User: The target is a ribosomal protein eL8/eL30/eS12/Gadd45 domain-containing protein from a Clostridia bacterium: MIKQLWSNYENNLLKSPLKKIEALIGFATKAGKVVSGDQAVKAKLRHGTVRLLILAEDASQEITEYYCFKGLELGIPVIVSGTKLELGLAAGKSQRAVIGIMDKGFASSILKQVRENVVMD

The starting antibody Fv is: VH: QVQLVQSGAEVKKPGASVKVSCKASGYTFTDFRISWVRQAPGQGLEWMGWILPNSGLTSYNQKLQGRVTMTTDTSTSTAYMELRSLRSDDTAVYYCARNSEDIYSPLAYWGQGTLVTVSS VL: DIVMTQSPDSLAVSLGERATINCKSSQSLLYSNNNNIDVTWYQQKPGQPPKLLIYWTDIRDSGVPDRFSGSGSGTDFTLTISSLQAEDVAVYYCQSYGNFKVTFGQGTKLEIK

Computed backbone of the complex, before any changes:
Amino acid sequence: MIKQLWSNYENNLLKSPLKKIEALIGFATKAGKVVSGDQAVKAKLRHGTVRLLILAEDASQEITEYYCFKGLELGIPVIVSGTKLELGLAAGKSQRAVIGIMDKGFASSILKQVRENVVMD
Amino acid sequence: QVQLVQSGAEVKKPGASVKVSCKASGYTFTDFRISWVRQAPGQGLEWMGWILPNSGLTSYNQKLQGRVTMTTDTSTSTAYMELRSLRSDDTAVYYCARNSEDIYSPLAYWGQGTLVTVSS
Amino acid sequence: DIVMTQSPDSLAVSLGERATINCKSSQSLLYSNNNNIDVTWYQQKPGQPPKLLIYWTDIRDSGVPDRFSGSGSGTDFTLTISSLQAEDVAVYYCQSYGNFKVTFGQGTKLEIK
């Protein structure tokens, strides 16, 4: 029952092909504004510096539920983009189930790209 | 264009209930939460709660918990706010609002407001 | 819960002059690690619903004139109107979000002097 309500929320997460945003993730990474990996992202969430959460489409259900809950709790946008391998590569790392964008400018730009022409793919 | 169109003004007696509707158009209704905010005459904004339409998840203002219920009908893209056990200090304009671009905090789109008057 | 306190409650500013409105969040919620300390600003004209001006402390919403700017960090936040126009007469609200909850400041009434 609670699991069903949560599953319905997860199915409505905004999804985007990683190709639309990978350049922005790359620029954010070069600027030192990306945190990646479950433990590191959790640490940054405690400091209130995360502006956008990006989940891999193949992240575990446990990981996905946790960050969706945190997004709702803290008012942090959560989107789904790419596989763990693709998302890790975009952040200059190995496989990653989750990354956090720590800069308002990059987060806003990524969200605008995700929303742009959302119907076309 | 995003639009939120609310039901008309209501006059109620103390102890009654009121249910205000908010019909959404111009976007995918289930993608965004709906917040309810009220404003007593000459007073500031008071957040009442929000609901995620597809899941039914809610968060309520603690002062109103036990008296307020928020629901949605996704087949008609309509949100509802019900306030029970009305008192005279519940007289207010009631607004529904939708957040901006999946940023949960900013309320970018507002309904026109519904005046609810509670008097003997 | 977060408490948002605005100052002043009202002010009068001459046309073309700078208006400054302050908003302070309570410190008790910052140490939970679960609260976003950014603020949102709204403008409300008589008989109208509020209008979003600024989110994430300093990002103008689309179509908001450049004379509106936001700043601040920690617990202290400011809305500035660099050159007041007649159409800026309104009540201004700050807003925060944390622990699944929205909190508004009490509002600041801005008038032409």

How does it sit?

Model: Numbering each chain sequentially, heavy-chain CDR-H2 lies against the target helix bearing Leu5, Trp6 and Tyr9. CDR-H3 and light-chain CDR-L3 gather around target residues 69 to 77, while light-chain Asp38 and Asp58 form salt bridges with target Arg51 and Lys104. All structures and outcomes here are computed, not measured, with each change judged by a prediction model's score for the interface.

User: What does heavy-chain D102T + light-chain N36F do?

Model: Asp102 pairs with target Arg115, and Asn36 grazes target Arg51 and Leu74. The score is essentially unchanged, so the starting design stays. Thr102 packs against target Leu14, and Phe36 against target Gly48 and Arg51. The salt bridge may be dispensable, or the new packing may offset its loss.

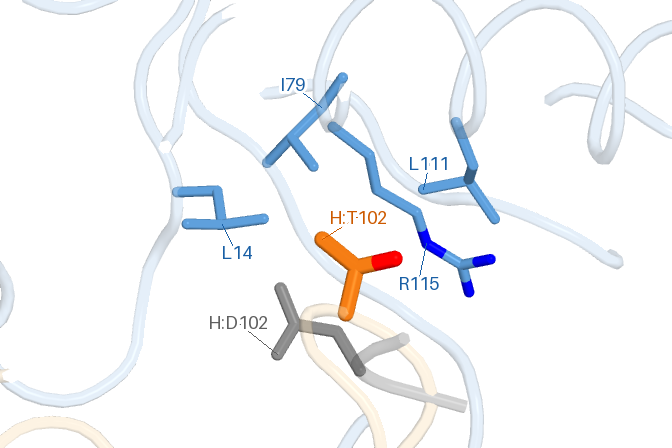
Heavy-chain D102T, old side chain gray and new orange, with target Leu14, Ile79, Leu111 and Arg115 in blue. Only one of the repeated predictions is pictured each time, with dashes for its possible hydrogen bonds; a bond that most other predictions lack is treated as absent in the text.

User: And heavy-chain I103Y + light-chain N33H?

Model: Ile103 rests on target Pro77 and Leu111, while Asn33 brushes target Arg46. Predicted binding holds level, and neither swap is kept. Tyr103 moves to target Leu72 and His33 has no stable partner, suggesting an even trade of hydrophobic contacts.

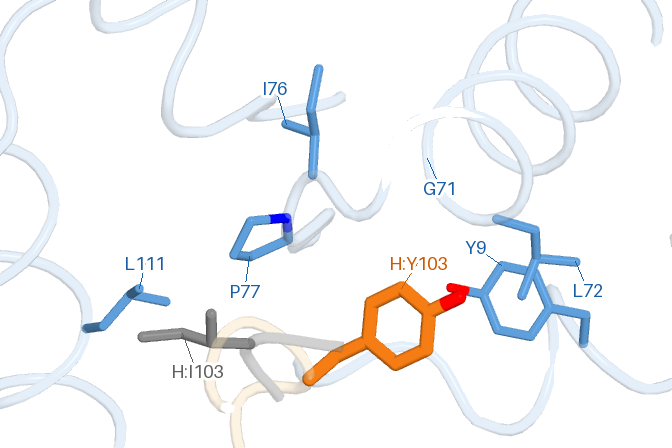
Heavy-chain I103Y with target Leu72, Pro77 and Leu111.

User: What about heavy-chain D31N + F32Y with light-chain N35Q?

Model: Asp31 skims target Asn12, Phe32 has no lasting contact, and Asn35 skims target Leu74. This mutant is superior by the score and becomes the best design so far. Asn31 still grazes target Asn12, Tyr32 stays clear, and Gln35 brushes target Gly48. Such faint contacts don't explain the gain.

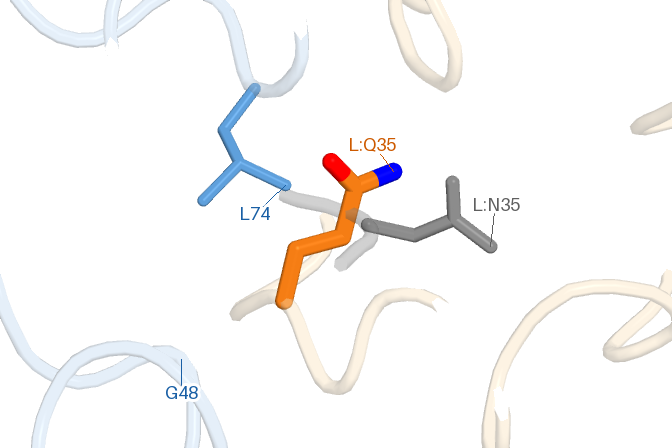
Light-chain N35Q with target Gly48 and Leu74.

User: How does heavy-chain R33V with light-chain D58M + Y97R fare?

Model: Arg33 lightly meets target Leu72, and Asp58 pairs with target Lys104. Tyr97 hydrogen-bonds to the target's Leu72 backbone and covers its Leu74 and Gly75. The modelled interaction gets much weaker, and the swaps are dropped. No reliable placement emerges, so the new contacts are unknown. Losing both a salt bridge and an aromatic contact is a plausible cause.

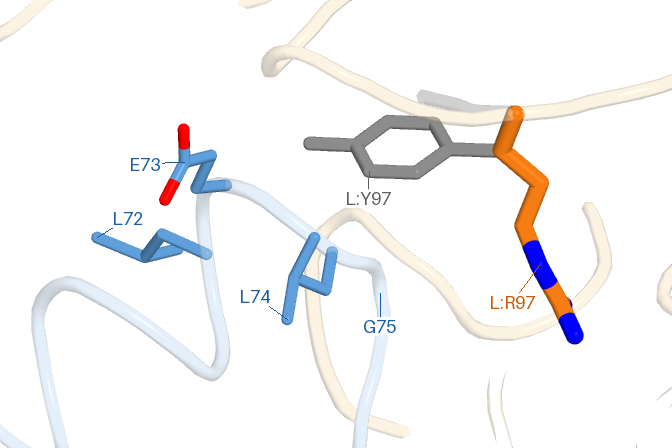
Light-chain Y97R, laid onto the earlier design's pose, with target Leu72, Leu74 and Gly75.

User: What happens with heavy-chain Y104L and light-chain N36R + F100G?

Model: Tyr104 lies across target Gly71, Gly75, Ile76 and Pro77, and Asn36 bonds backbone to backbone with target Gly48. Phe100 packs on target Phe69, Leu72 and Glu73, with a backbone hydrogen bond to the last. The mutant is far inferior by the score and is discarded. Leu104 retains only target Gly75, and Gly100 scarcely reaches target Glu73. Arg36 bonds to the target's Gly48 and Val50 backbones but sits beside its likewise positive Arg51. Lost packing and repulsion could both contribute.

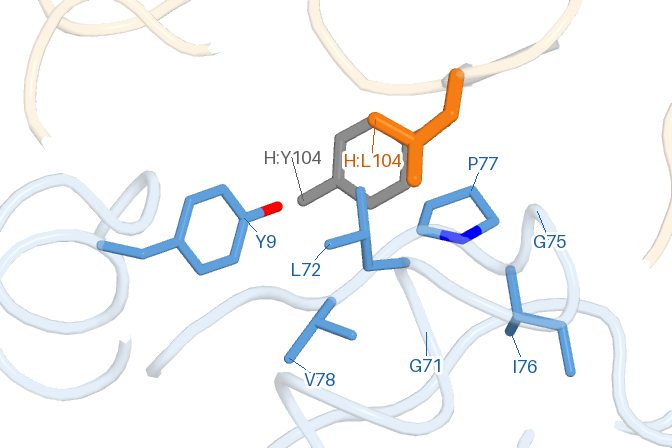
Heavy-chain Y104L with target Gly71, Gly75, Ile76 and Pro77.

User: And heavy-chain Y27R + L52G with light-chain D58N?

Model: Tyr27 has no regular partner, Leu52 leans on target Tyr9, and Asp58 bridges to target Lys104. The combination is predicted to diminish binding, so it is set aside. Arg27 and Gly52 make no firm contact, and neutral Asn58 only grazes target Lys104. Light-chain Asp38 picks up that lysine and heavy-chain Trp50 reaches target Leu72, apparently without making up for the lost packing and charge.

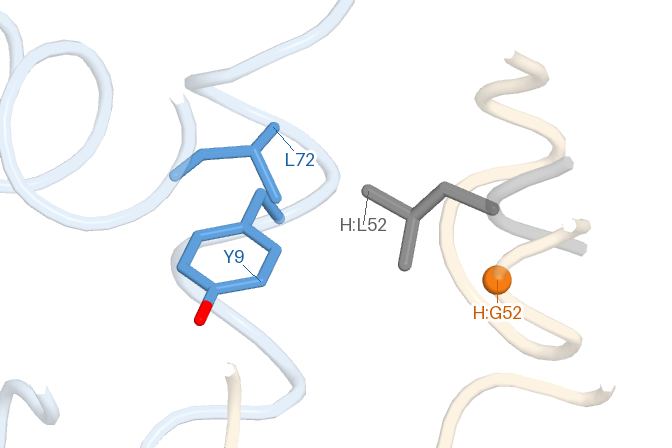
Heavy-chain L52G with target Tyr9 and Leu72.

User: What comes of heavy-chain N54S + light-chain I59M?

Model: Asn54 sits against target Asn12, and Ile59 brushes target Lys104 and Ser108. The modelled interaction gets stronger, making this the best design so far. Ser54 keeps its partner, and Met59 packs along target Lys104. Heavy-chain Ser55 and Leu57 gain target Tyr9, and heavy-chain Trp50 gains target Leu72, though light-chain Asn36 and Trp56 lose some packing. The smaller serine may let CDR-H2 settle closer, or flexible methionine may suit the lysine's hydrocarbon stem.

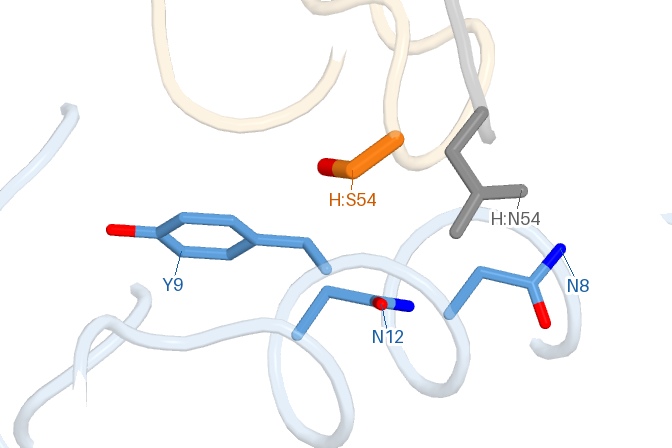
Heavy-chain N54S with target Asn8, Tyr9 and Asn12.

User: What about heavy-chain D102E + light-chain F100L?

Model: Asp102 now only skims target Pro77 and Arg115. Phe100 nestles among target Trp6, Phe69, Leu72 and Glu73, keeping its backbone bond. This pair is inferior by the score and is not kept. Glu102 finds no stable partner, while Leu100 loses both aromatic neighbors and the bond. Leucine probably fills that site less well than a flat ring.

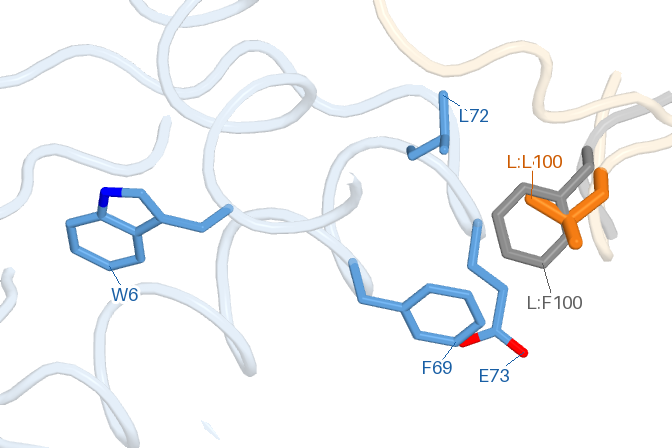
Light-chain F100L with target Trp6, Phe69, Leu72 and Glu73.

User: And light-chain F100L alongside heavy-chain Y32P + R98I?

Model: Phe100 starts in that same site, Tyr32 grazes target Arg115, and Arg98 has no consistent contact. Predicted binding falls, leaving the best design so far in place. Pro32 and Ile98 stay off the target, and Leu100 again holds only target Leu72 and Glu73. The repeat points toward F100L, although the other swaps could disturb the loops.

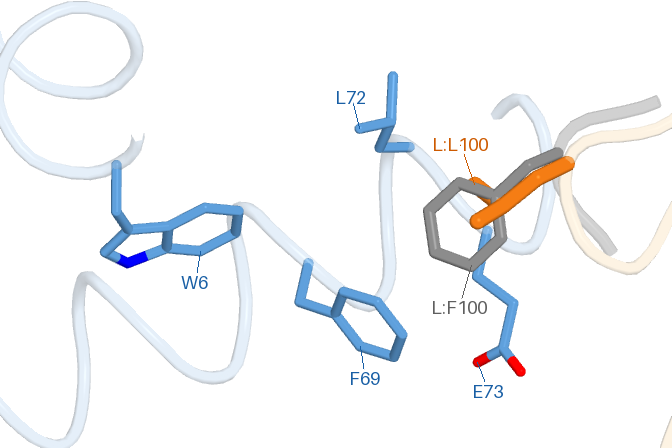
Light-chain F100L beside target Trp6, Phe69, Leu72 and Glu73.

User: How does heavy-chain L52I + Y104L do?

Model: Leu52 packs against target Tyr9. Tyr104 hydrogen-bonds to that tyrosine and spans target Gly71, Leu72, Gly75, Ile76 and Pro77. The pair is predicted to boost binding and becomes the best design so far. Ile52 touches both Tyr9 and Leu72 of the target, and light-chain Asn36 regains target Gly48, while Leu104 keeps just target Gly75. Isoleucine's branching may fit better, though neither swap is isolated. The earlier drop with Y104L thus more likely reflects its light-chain companions.

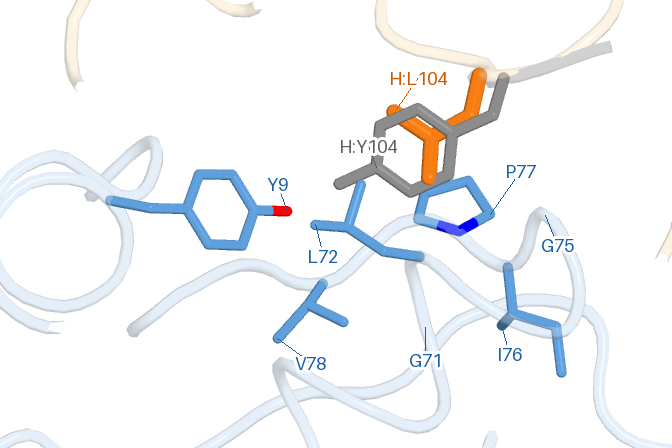
Heavy-chain Y104L with target Tyr9, Gly71, Leu72, Gly75, Ile76 and Pro77.

User: What does heavy-chain R33T + light-chain Y55W change?

Model: Arg33 brushes target Leu72, and framework Tyr55 brushes target Ser108. The score hardly moves, so neither carries forward. Thr33 loses touch, and Trp55 still only grazes the serine. Both positions seem peripheral.

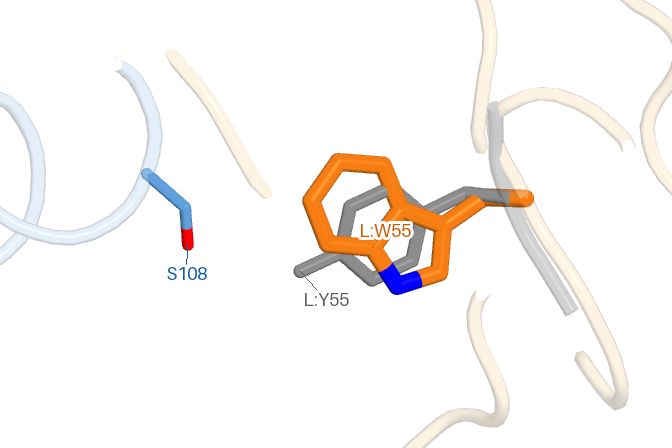
Light-chain Y55W with target Ser108.

User: And heavy-chain E101W with light-chain N36V + Y97L?

Model: Glu101 skims target Arg115. Asn36 bonds to the target's His47 backbone and packs on its Gly48, while Tyr97 holds the target's Leu72 backbone, Leu74 and Gly75. Predicted binding drops sharply, and the mutant is discarded. The antibody shifts: Trp101 lands on target Pro77 and Leu111, but Val36, Leu97 and heavy-chain Ile52 lose their partners. The bulky tryptophan may displace the binder, or the loss of two hydrogen-bonding side chains may release it.

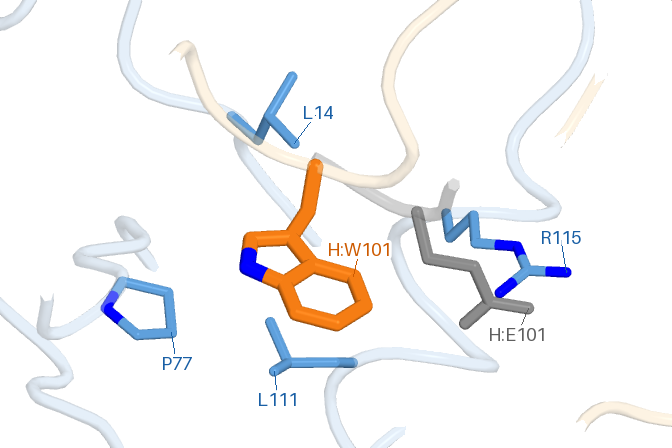
Heavy-chain E101W, with the old binder laid onto the new pose, near target Leu14, Pro77, Leu111 and Arg115.

User: What about heavy-chain Y32L + light-chain N33G?

Model: Tyr32 grazes target Arg115, and Asn33 has no lasting contact. The modelled interaction is about as strong as before, so the swaps are left out. Neither new residue engages the target, which may explain the tolerance. Heavy-chain Asn31 gains target Tyr9 and Asn12 without evident benefit.

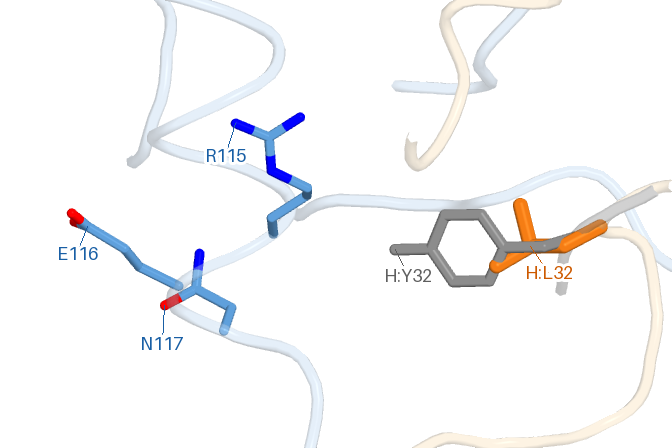
Heavy-chain Y32L with target Arg115, Glu116 and Asn117.

User: And heavy-chain Y27K + light-chain F100Y?

Model: Tyr27 stays off the target, while Phe100 sits among target Trp6, Phe69, Leu72 and Glu73. By the score, this mutant is greatly inferior and is not adopted. The antibody docks differently, with Tyr100 on target Glu73 and Leu74, and Lys27 brushing target Asn12. The added hydroxyl may not fit the hydrophobic site, though replacing Tyr27 could also reshape CDR-H1.

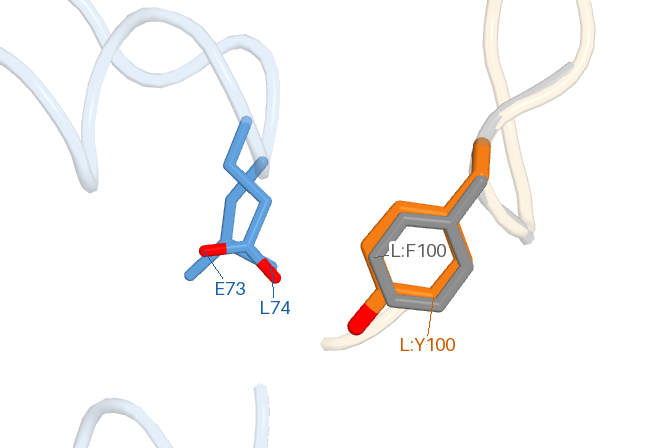
Light-chain F100Y, with the old binder laid onto the new pose, near target Glu73 and Leu74.

User: Which design is best overall?

Model: The one carrying heavy-chain D31N + F32Y + L52I + N54S + Y104L and light-chain N35Q + I59M. It is far superior to the start by the score, with a confidently predicted interface: VH: QVQLVQSGAEVKKPGASVKVSCKASGYTFTNYRISWVRQAPGQGLEWMGWIIPSSGLTSYNQKLQGRVTMTTDTSTSTAYMELRSLRSDDTAVYYCARNSEDILSPLAYWGQGTLVTVSS VL: DIVMTQSPDSLAVSLGERATINCKSSQSLLYSNNQNIDVTWYQQKPGQPPKLLIYWTDMRDSGVPDRFSGSGSGTDFTLTISSLQAEDVAVYYCQSYGNFKVTFGQGTKLEIK

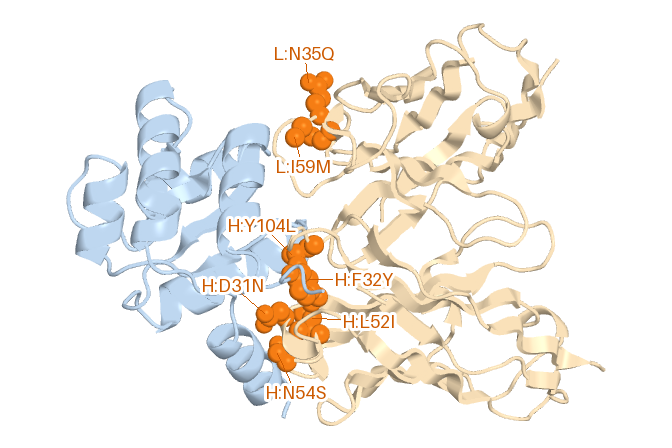
The final complex, target pale blue and binder pale orange, with side chains that differ from the start as orange spheres.

User: What does this target want from a binder?

Model: The predictions favor hydrophobic cover over target Trp6, Tyr9, Phe69 and Leu72, supplied by light-chain Phe100 and heavy-chain Trp50, Ile52 and Leu57. They favor light-chain Tyr97, whose ring and hydrogen bond engage target residues 72 to 75, and acidic light-chain Asp38 and Asp58 opposite target Arg51 and Lys104. Small heavy-chain Ser54 and flexible light-chain Met59 are favored together, and leucine suffices at heavy-chain 104 alongside Ile52.

Every mutant replacing light-chain Phe100, Tyr97 or Asp58, or heavy-chain Tyr27, scores lower, so those are best preserved. Glycine at heavy-chain 52, tryptophan at heavy-chain 101 and positive charge near target Arg51 also look risky. Since the swaps all come in combinations, each preference remains an inference.